The target is a VOC domain-containing protein from Bacillales.

Target sequence: MSKVLRFELQVPNPEEAIQFYTNSFGWKFEKMPGPHDYWFIITGESDRPGIDGGLMKSPDGATRTTNSIEVPSVDEYINKVTENGGQVVVPKTAIPNMGYFAYCIDNQGLLFGVCEENIEA

Starting antibody Fv, numbered sequentially along each chain: VH: QVQLQQSGPRLVRPSQTLSLTCAISGDSITNSDYAWSWIRQSPSRGLEWLGRTYVGSSGSNDYAVSVKSRITVNPDTSRNQFTLQLNSVTPEDTALYYCAREELNLRFNVPRGFDYWGQGTLVTVSS VL: QSALTQPASVSGSPGQSITISCTGTSSDVSTVYFANWYQQHPDKAPKVLLYEVNKRPSGVSSRFSGSKSGNTASLTISGLQAEDQADYHCSSLEDMWTTVFGGGTKLTVL

The two are predicted to dock like this:
């Protein structure tokens, strides 16, 4: 079984989202290094129940919330997704020294991510 | 009708900078449906994507790992064109260079192919 | 070294169907899910035939079709004609931002 590791927000204006959730709920945002903008979202203290998230710019202007599922292998689970009627819509991509991710749609078109921790990525 | 017109020198000496320009007509470089890419072709390596620019998104250019330390792609929105700069060239950079318009899958912002290509510029790197 | 492997050449007679393969060469099996195909006649720029595996742009003949199975994308040309004699290139995404090309396939129409 594989758990949902984090939620992700896709929004037209990440800076406006940062302001909104910081002012409304006290969330913290930590921008990842690299050429493509992505923020980790810290929604509370690590000793409380709940989940943290991620934030990125929506490329088509539509707002979305997606789940990111942690898996032992992105390659293996992409095959399981496609064998069960899903599709890969963003290819497996390395995050250097952290792991791999991909995005898929399920058999009804629902967008989700898969990710794998791998320090050798 | 979209056309990509290339210009630039055909002979470059080793260690110098290769510079090419691609002028766009029939579309705007600021059209967010597209990215704008440089591709080269040689007998030994075939087609090789070098890099792309996304006009209107700061800091978002993508470059092939093989040239990432030497390449810059610059848009010029006032002239509706984009340029390739490749520094410190060697004879291995001799190739036919193309610019191309690259479609984007807008829902996922993932590149999905090149629908219009420039005429090609054969650049020779030799002493 | 290309991340996508194509046969160096294929041949067929007019009226036949032929298939050109494009196989990922790494453990990264997602590469071929985004396959595109280009036709290139001598001294001409490439021209898109198919994108996203099996989608055909307006003006491209229905004789060109695409599929994938496992780590291989395929271009099929039915009803082979003399003007189909050209080089054929596949491309795909190695990751979210990186485009790669196959080595190309020379099609000869006998």
């Amino acid at each position: 079984m594989s758990k949902v590791l984090r939620f992700e927000l896709q929004v037209p204006n990440p800076e406006e989202a940062i302001q909104f959730y910081t002012n409304s709920f006290g969330w913290k945002f930590e921008k990842m290094p690299g050429p493509h903008d992505y923020w980790f979202i810290i929604t509370g203290e690590s000793d409380r129940p709940g989940i943290d998230g991620g934030l990125m710019k929506s490329p088509d202007g539509a707002t979305r919330t997606t789940n990111s599922i942690e898996v032992p292998s992105v390659d293996e689970y992409i095959n399981k997704v496609t064998e069960n009627g899903g599709q890969v819509v963003v290819p497996k991509t390395a995050i250097p020294n952290m792991g791999y991710f991909a995005y898929c749609i399920d058999n009804q078109g629902l967008l989700f991510g898969v990710c794998e921790e791998n320090i050798e990525a | 009708q979209v056309q990509l017109q290339q210009s630039g020198p055909r002979l470059v000496r080793p260690s110098q900078t290769l510079s090419l320009t691609c002028a766009i007509s029939g579309d705007s470089i600021t059209n967010s449906d597209y990215a704008w890419s440089w591709i080269r072709q040689s007998p030994s390596r075939g087609l090789e994507w070098l890099g792309r620019t996304y006009v209107g998104s700061s800091g978002s250019n993508d470059y092939a790992v093989s040239v990432k330390s030497r390449i810059t792609v610059n848009p010029d929105t006032s002239r509706n064109q984009f340029t390739l700069q490749l520094n410190s060239v060697t004879p291995e950079d001799t190739a036919l260079y193309y610019c191309a318009r690259e479609e984007l899958n807008l829902r996922f912002n993932v590149p999905r192919g090149f629908d219009y290509w420039g005429q090609g510029t054969l650049v020779t790197v030799s002493s | 070294q290309s991340a996508l492997t194509q046969p160096a050449s294929v041949s067929g007679s007019p009226g036949q169907s032929i298939t050109i393969s494009c196989t990922g060469t790494s453990s990264d099996v997602s590469t071929v899910y985004f396959a595109n195909w280009y036709q290139q006649h001598p001294d001409k720029a490439p021209k898109v035939l198919l994108y996203e595996v099996n989608k055909r742009p307006s003006g491209v003949s229905s004789r060109f079709s695409g599929s994938k199975s496992g780590n291989t994308a395929s271009l099929t040309i039915s009803g082979l004609q003399a003007e189909d004699q050209a080089d054929y290139h596949c491309s795909s995404l190695e990751d979210m931002w990186t485009t790669v090309f196959g080595g190309g396939t020379k099609l000869t129409v006998l």

All structures and binding outcomes here are computed predictions, and none has been measured experimentally.

## Trial 1

What happens when heavy S60->L is combined with light D95->H?

Predicted binding is greatly reduced, so the starting design remains the parent sequence. In that design, light D95 in CDR-L3 rests against target T93, while heavy S60 in CDR-H2 only grazes target P35 and H36. The variant cannot be placed reliably on the target, so its contacts are unknown and neither replacement can be singled out.

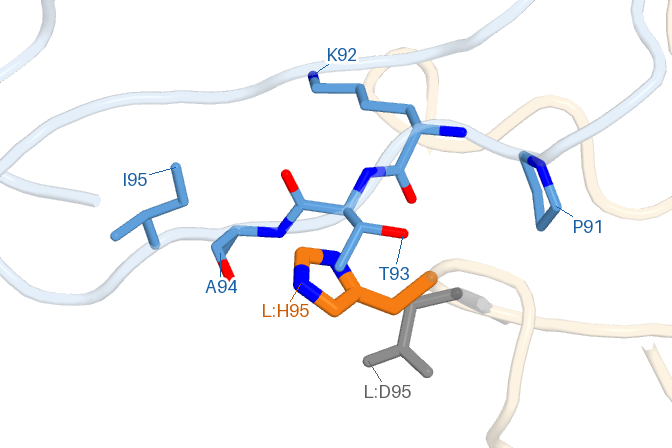
Light D95->H near target P91 to I95, with the old side chain gray, the new one orange and target residues blue. The close-ups each come from a single predicted structure, whose polar contacts are dashed; only those that persist from model to model count as bonds in the text.

## Trial 2

How do heavy V110->I and heavy G113->Y, both in CDR-H3, affect the design?

Together they are predicted to boost binding, and both enter the parent sequence. Heavy 110 lies against target V90 before and after, and isoleucine's extra carbon may fit this hydrophobic spot more fully. Heavy 113 makes no lasting target contact as either residue, though tyrosine could restrict the loop's flexibility. Either replacement might account for the gain.

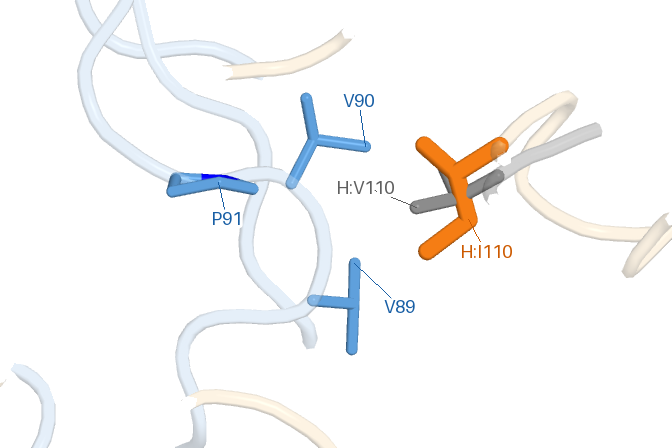
Heavy V110->I beside target V89, V90 and P91.

## Trial 3

What comes of pairing heavy N61->T with light V29->K?

Predicted binding is improved, and both replacements are carried forward. Heavy 61 in CDR-H2 only brushes target P35, whether asparagine or threonine. Light V29 in CDR-L1 touches target D75 in the starting design but has no steady contact in the parent sequence, and lysine adds none. The contacts do not explain this gain.

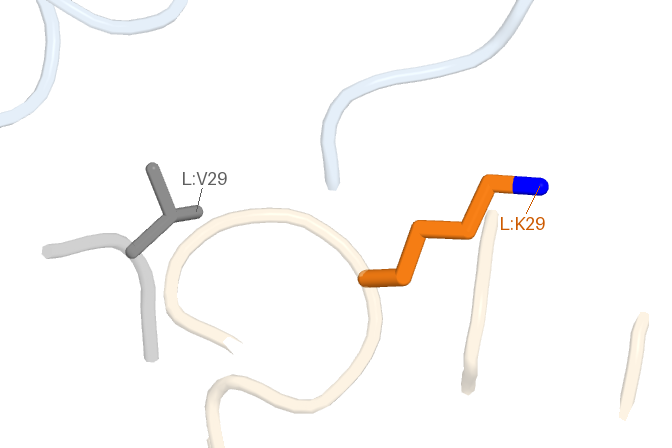
Light V29->K, with no target residue close enough to draw.

## Trial 4

What is the effect of heavy R107->K together with heavy F108->V?

The pair is predicted to diminish binding sharply and is not kept. In the parent sequence, heavy R107 hydrogen-bonds to the backbone of target G109, and heavy F108 covers target V89, I105 and L111. Valine may be too small for that hydrophobic patch, and lysine may not reproduce the hydrogen bond. With no dependable model of the new complex, both ideas remain inferences.

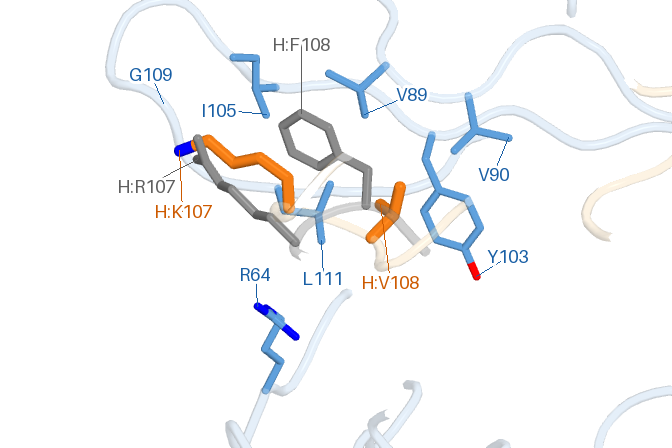
Heavy R107->K and F108->V near target R64, V89, I105, G109 and L111.

## Trial 5

How does the design respond to heavy L106->D alone?

Predicted binding is reduced, so leucine stays. Heavy L106 in CDR-H3 lightly touches target P59 and D60, and the aspartate remains at the edge of target D60, where two negative charges plausibly repel. Elsewhere, heavy F108 gains contact with target Y103, and light Y33 meets target I78 and hydrogen-bonds to target N79, but these additions do not make up the loss.

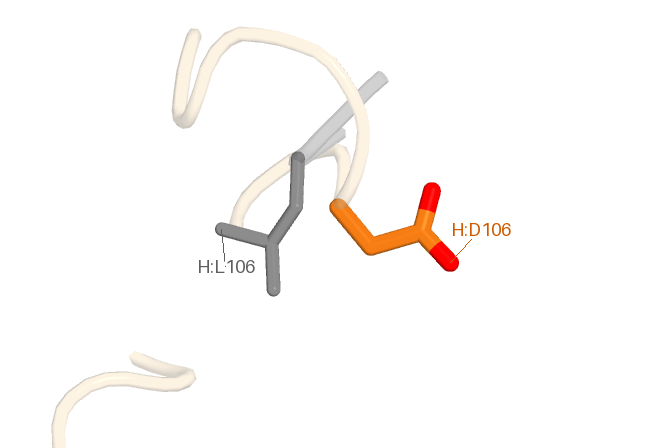
Heavy L106->D, with no target residue near enough to show.

## Trial 6

What does light M96->Q do in CDR-L3?

It is predicted to boost binding and joins the parent sequence. Like methionine, glutamine lies against target V90 and T93 and keeps a backbone hydrogen bond to the latter, although contact with target F101 disappears. A polar side chain of similar length may better suit the surroundings of a threonine, but no new contact accounts for the gain.

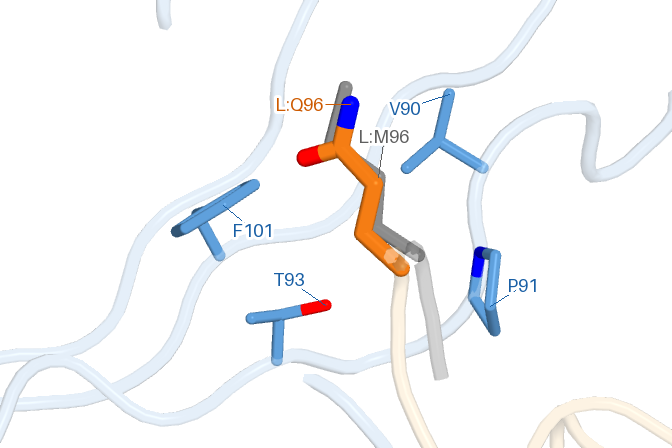
Light M96->Q among target V90, P91, T93 and F101.

## Trial 7

Where do light S27->R and light E94->W take the design?

Predicted binding is essentially unchanged, and the parent sequence stands. Light 27 gives up faint contacts with target D75 and K92, while light 94 goes from grazing target K92 to grazing both P91 and K92.

Other shifts may cancel out. Light K29 gains a hydrogen bond to the target K92 backbone, light W97 gains one to target H36, light Y33 meets target P91, and heavy R107 leaves the like-charged target R64. Meanwhile, heavy F108 loses target L111 and light S30 loses target P91.

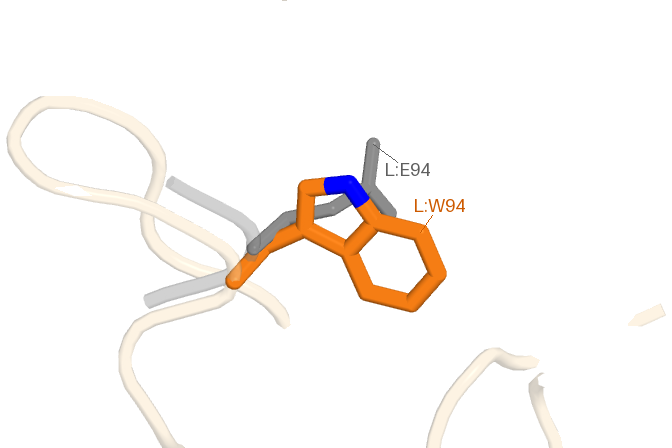
Light E94->W, with no target residue within drawing range.

## Trial 8

What follows from heavy T61->Y plus heavy F108->A?

These replacements are predicted to diminish binding, and neither is retained. Heavy Y61 settles against target P35, which threonine only brushes, and heavy S60 gains contact with target H36. However, heavy A108 reaches only target V89, losing I105 and L111. Uncovering that hydrophobic patch is the likelier cause, though the trial does not separate the replacements.

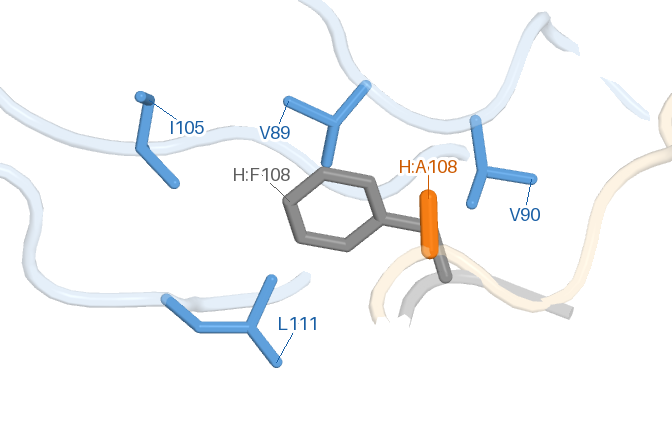
Heavy F108->A facing target V89, V90, I105 and L111.

## Trial 9

What results from light E94->D on its own?

Predicted binding is greatly reduced, and glutamate stays. Light E94 makes only glancing contact with target K92, and the variant yields no trustworthy bound structure. The contacts leave this unexplained: aspartate keeps the charge, while tryptophan is tolerated within the pair in trial 7. An effect of aspartate on the shape of CDR-L3 is one possibility.

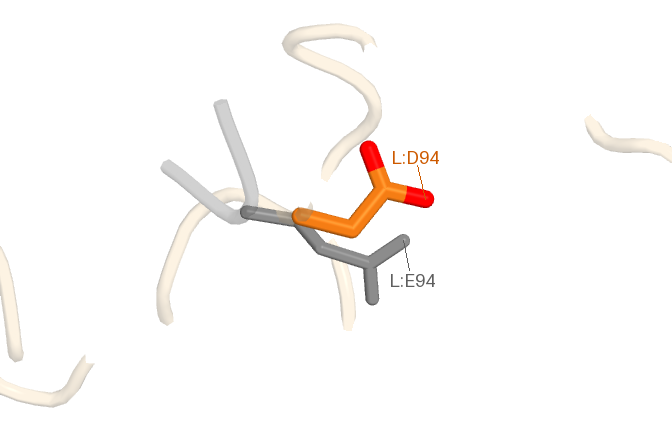
Light E94->D, with no target residue close enough to appear.

## Trial 10

How does the design fare with heavy R107->L and light F34->H?

The combination is predicted to diminish binding severely and is dropped. In the parent sequence, heavy R107 sits near the positive target R64, and light F34 in CDR-L1 spans target V88, V89, V90 and P91. The smaller, more polar histidine may suit that nonpolar stretch poorly. The variant's placement is too uncertain to confirm this, and losing the arginine may also matter.

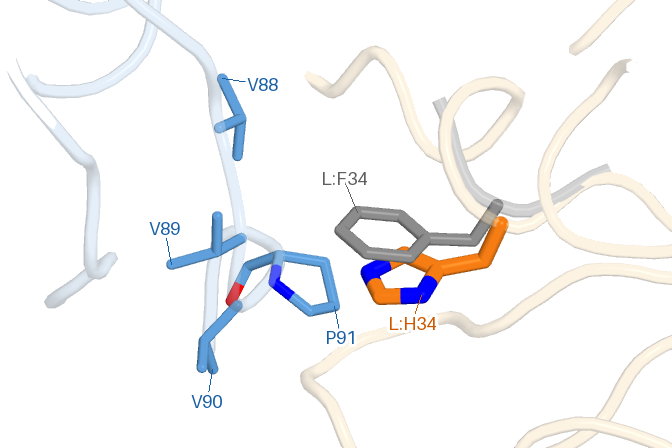
Light F34->H alongside target V88, V89, V90 and P91.

## Trial 11

What happens with heavy T61->Q?

Predicted binding is about the same, so the parent sequence keeps threonine. Heavy T61 skims target P35, and the longer glutamine skims target H36 as well. Neither engages firmly, which fits a peripheral position with room for different polar side chains.

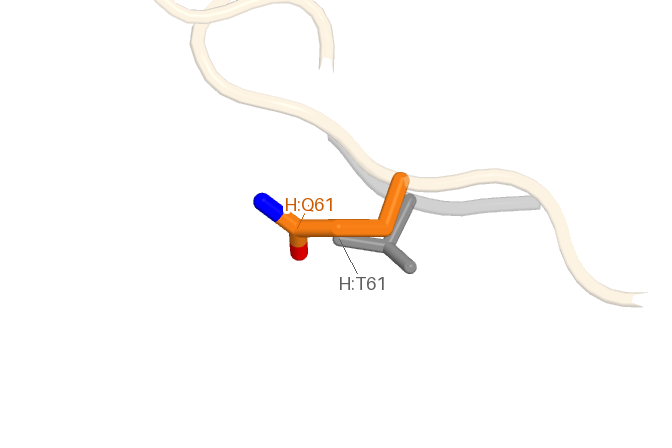
Heavy T61->Q, with no target residue near enough to draw.

## Trial 12

What do heavy L106->V and light Y33->V do together?

They are predicted to diminish binding and are not carried forward. Heavy 106 rests on target D60 as either residue. Light Y33 in CDR-L1 hydrogen-bonds to target T82 and lies against both T82 and V88, whereas valine scarcely reaches V88. Losing tyrosine's length and hydroxyl is a plausible cause, though it is not tested alone.

Nearby, light S30 loses its hold on target P91 and the K92 backbone, and light F34 loses target V88. New contacts from heavy S57, heavy S60 and light S30 to target K57, H36 and V88, respectively, do not compensate.

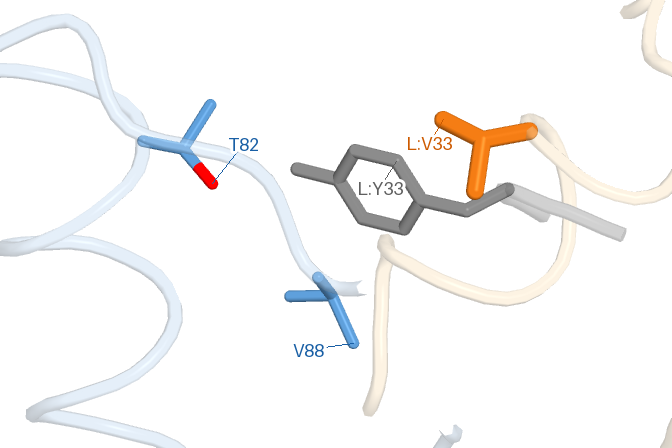
Light Y33->V next to target T82 and V88.

## Trial 13

What is the outcome of light S27->H with light W97->M?

Predicted binding is strongly reduced, leaving the parent sequence as it is. Light W97 in CDR-L3 touches both target H36 and T93, but methionine retains only T93. Light 27 loses its faint contacts with target D75 and K92, and heavy F108 loses target I105. The broad tryptophan ring may be needed to bridge two parts of the target, although the histidine could share responsibility.

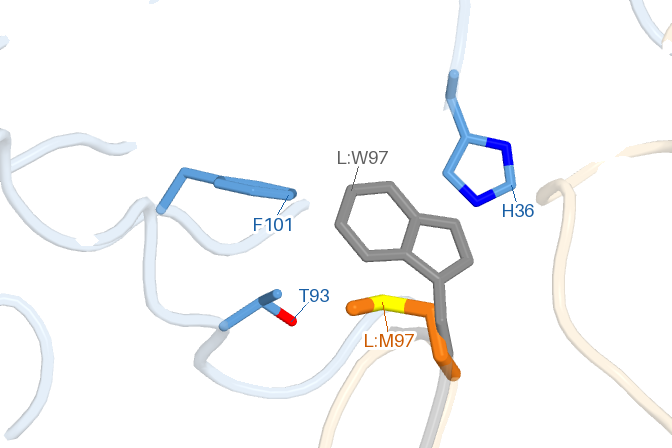
Light W97->M with target H36, T93 and F101.

## Trial 14

How do heavy S57->R and light D95->I play out?

They are predicted to diminish binding greatly, and both are discarded. In the parent sequence, heavy S57 in CDR-H2 grazes target K57 and light D95 sits against target T93, but no reliable complex emerges for the variant. Arginine might be repelled by the target lysine. The similar result in trial 1 also points to light D95, though neither trial isolates it.

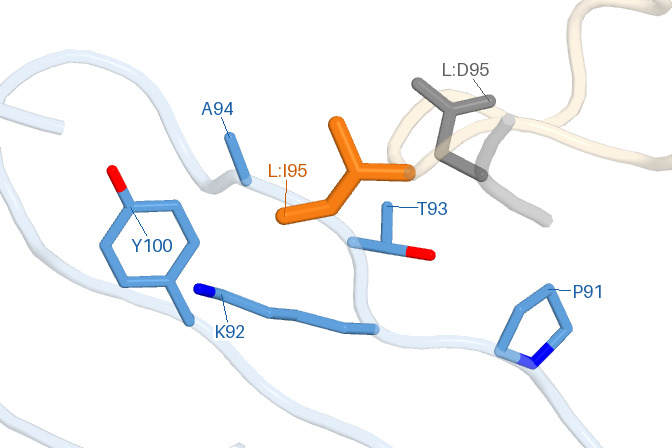
Light D95->I near target P91, K92, T93, A94 and Y100.

## Trial 15

What happens when heavy R107->L accompanies heavy Y113->G?

Predicted binding is greatly reduced, and neither replacement is kept. Heavy R107 lies near target R64, and leucine removes that like-charge pairing but only brushes target D60, R64, V89 and I105. Heavy 113 has no steady contact either way.

Heavy F108 shifts from target V89 toward Q10, P59 and V90, heavy L106 loses target D60, and heavy Y54 loses target H36. This suggests that one or both replaced residues help position CDR-H3.

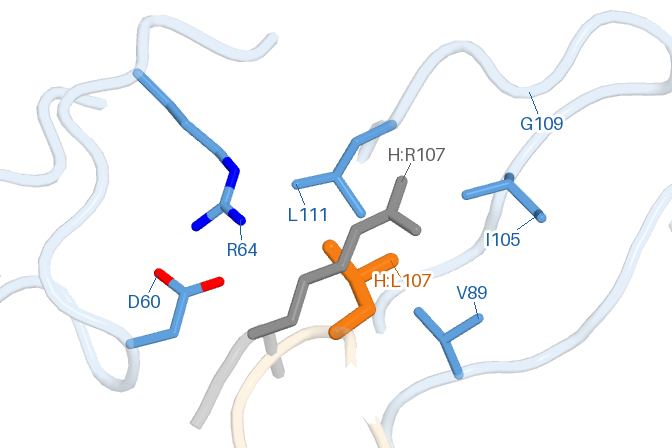
Heavy R107->L amid target D60, R64, V89 and I105.

## The resulting design

Which design comes out best overall?

It carries heavy N61->T, V110->I and G113->Y with light V29->K and M96->Q. Its predicted binding is greatly improved over the start, and its interface is modelled with confidence.

Its sequence is: VH: QVQLQQSGPRLVRPSQTLSLTCAISGDSITNSDYAWSWIRQSPSRGLEWLGRTYVGSSGSTDYAVSVKSRITVNPDTSRNQFTLQLNSVTPEDTALYYCAREELNLRFNIPRYFDYWGQGTLVTVSS VL: QSALTQPASVSGSPGQSITISCTGTSSDKSTVYFANWYQQHPDKAPKVLLYEVNKRPSGVSSRFSGSKSGNTASLTISGLQAEDQADYHCSSLEDQWTTVFGGGTKLTVL

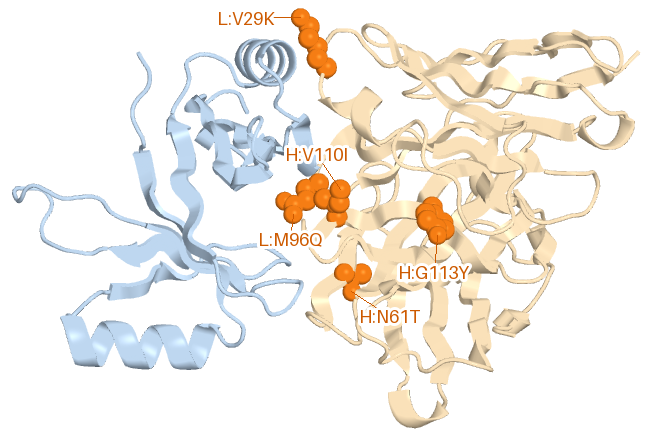
The whole final complex, with the target pale blue, the binder pale orange and side chains that differ from the start as orange spheres.

## What the target wants

What do the predictions favor in a binder?

They favor aromatic and aliphatic side chains over the target's hydrophobic strands. Light F34 spans target V88 to P91, heavy F108 covers target V89, I105 and L111, and heavy I110 rests on target V90.

Around this core, they favor side chains with reach or polarity: light Y33 hydrogen-bonding to target T82, light Q96 against target V90 and T93, light D95 beside target T93, and light W97 bridging target T93 and H36. Heavy 106 does better as leucine than as an acid near target D60, while heavy 61 accepts threonine or glutamine.

The predictions argue against shrinking the interface aromatics or replacing light D95 or heavy R107, although that evidence comes from paired replacements. They also disfavor shortening light E94 to aspartate, a conservative replacement that is costly even though the position hardly touches the target.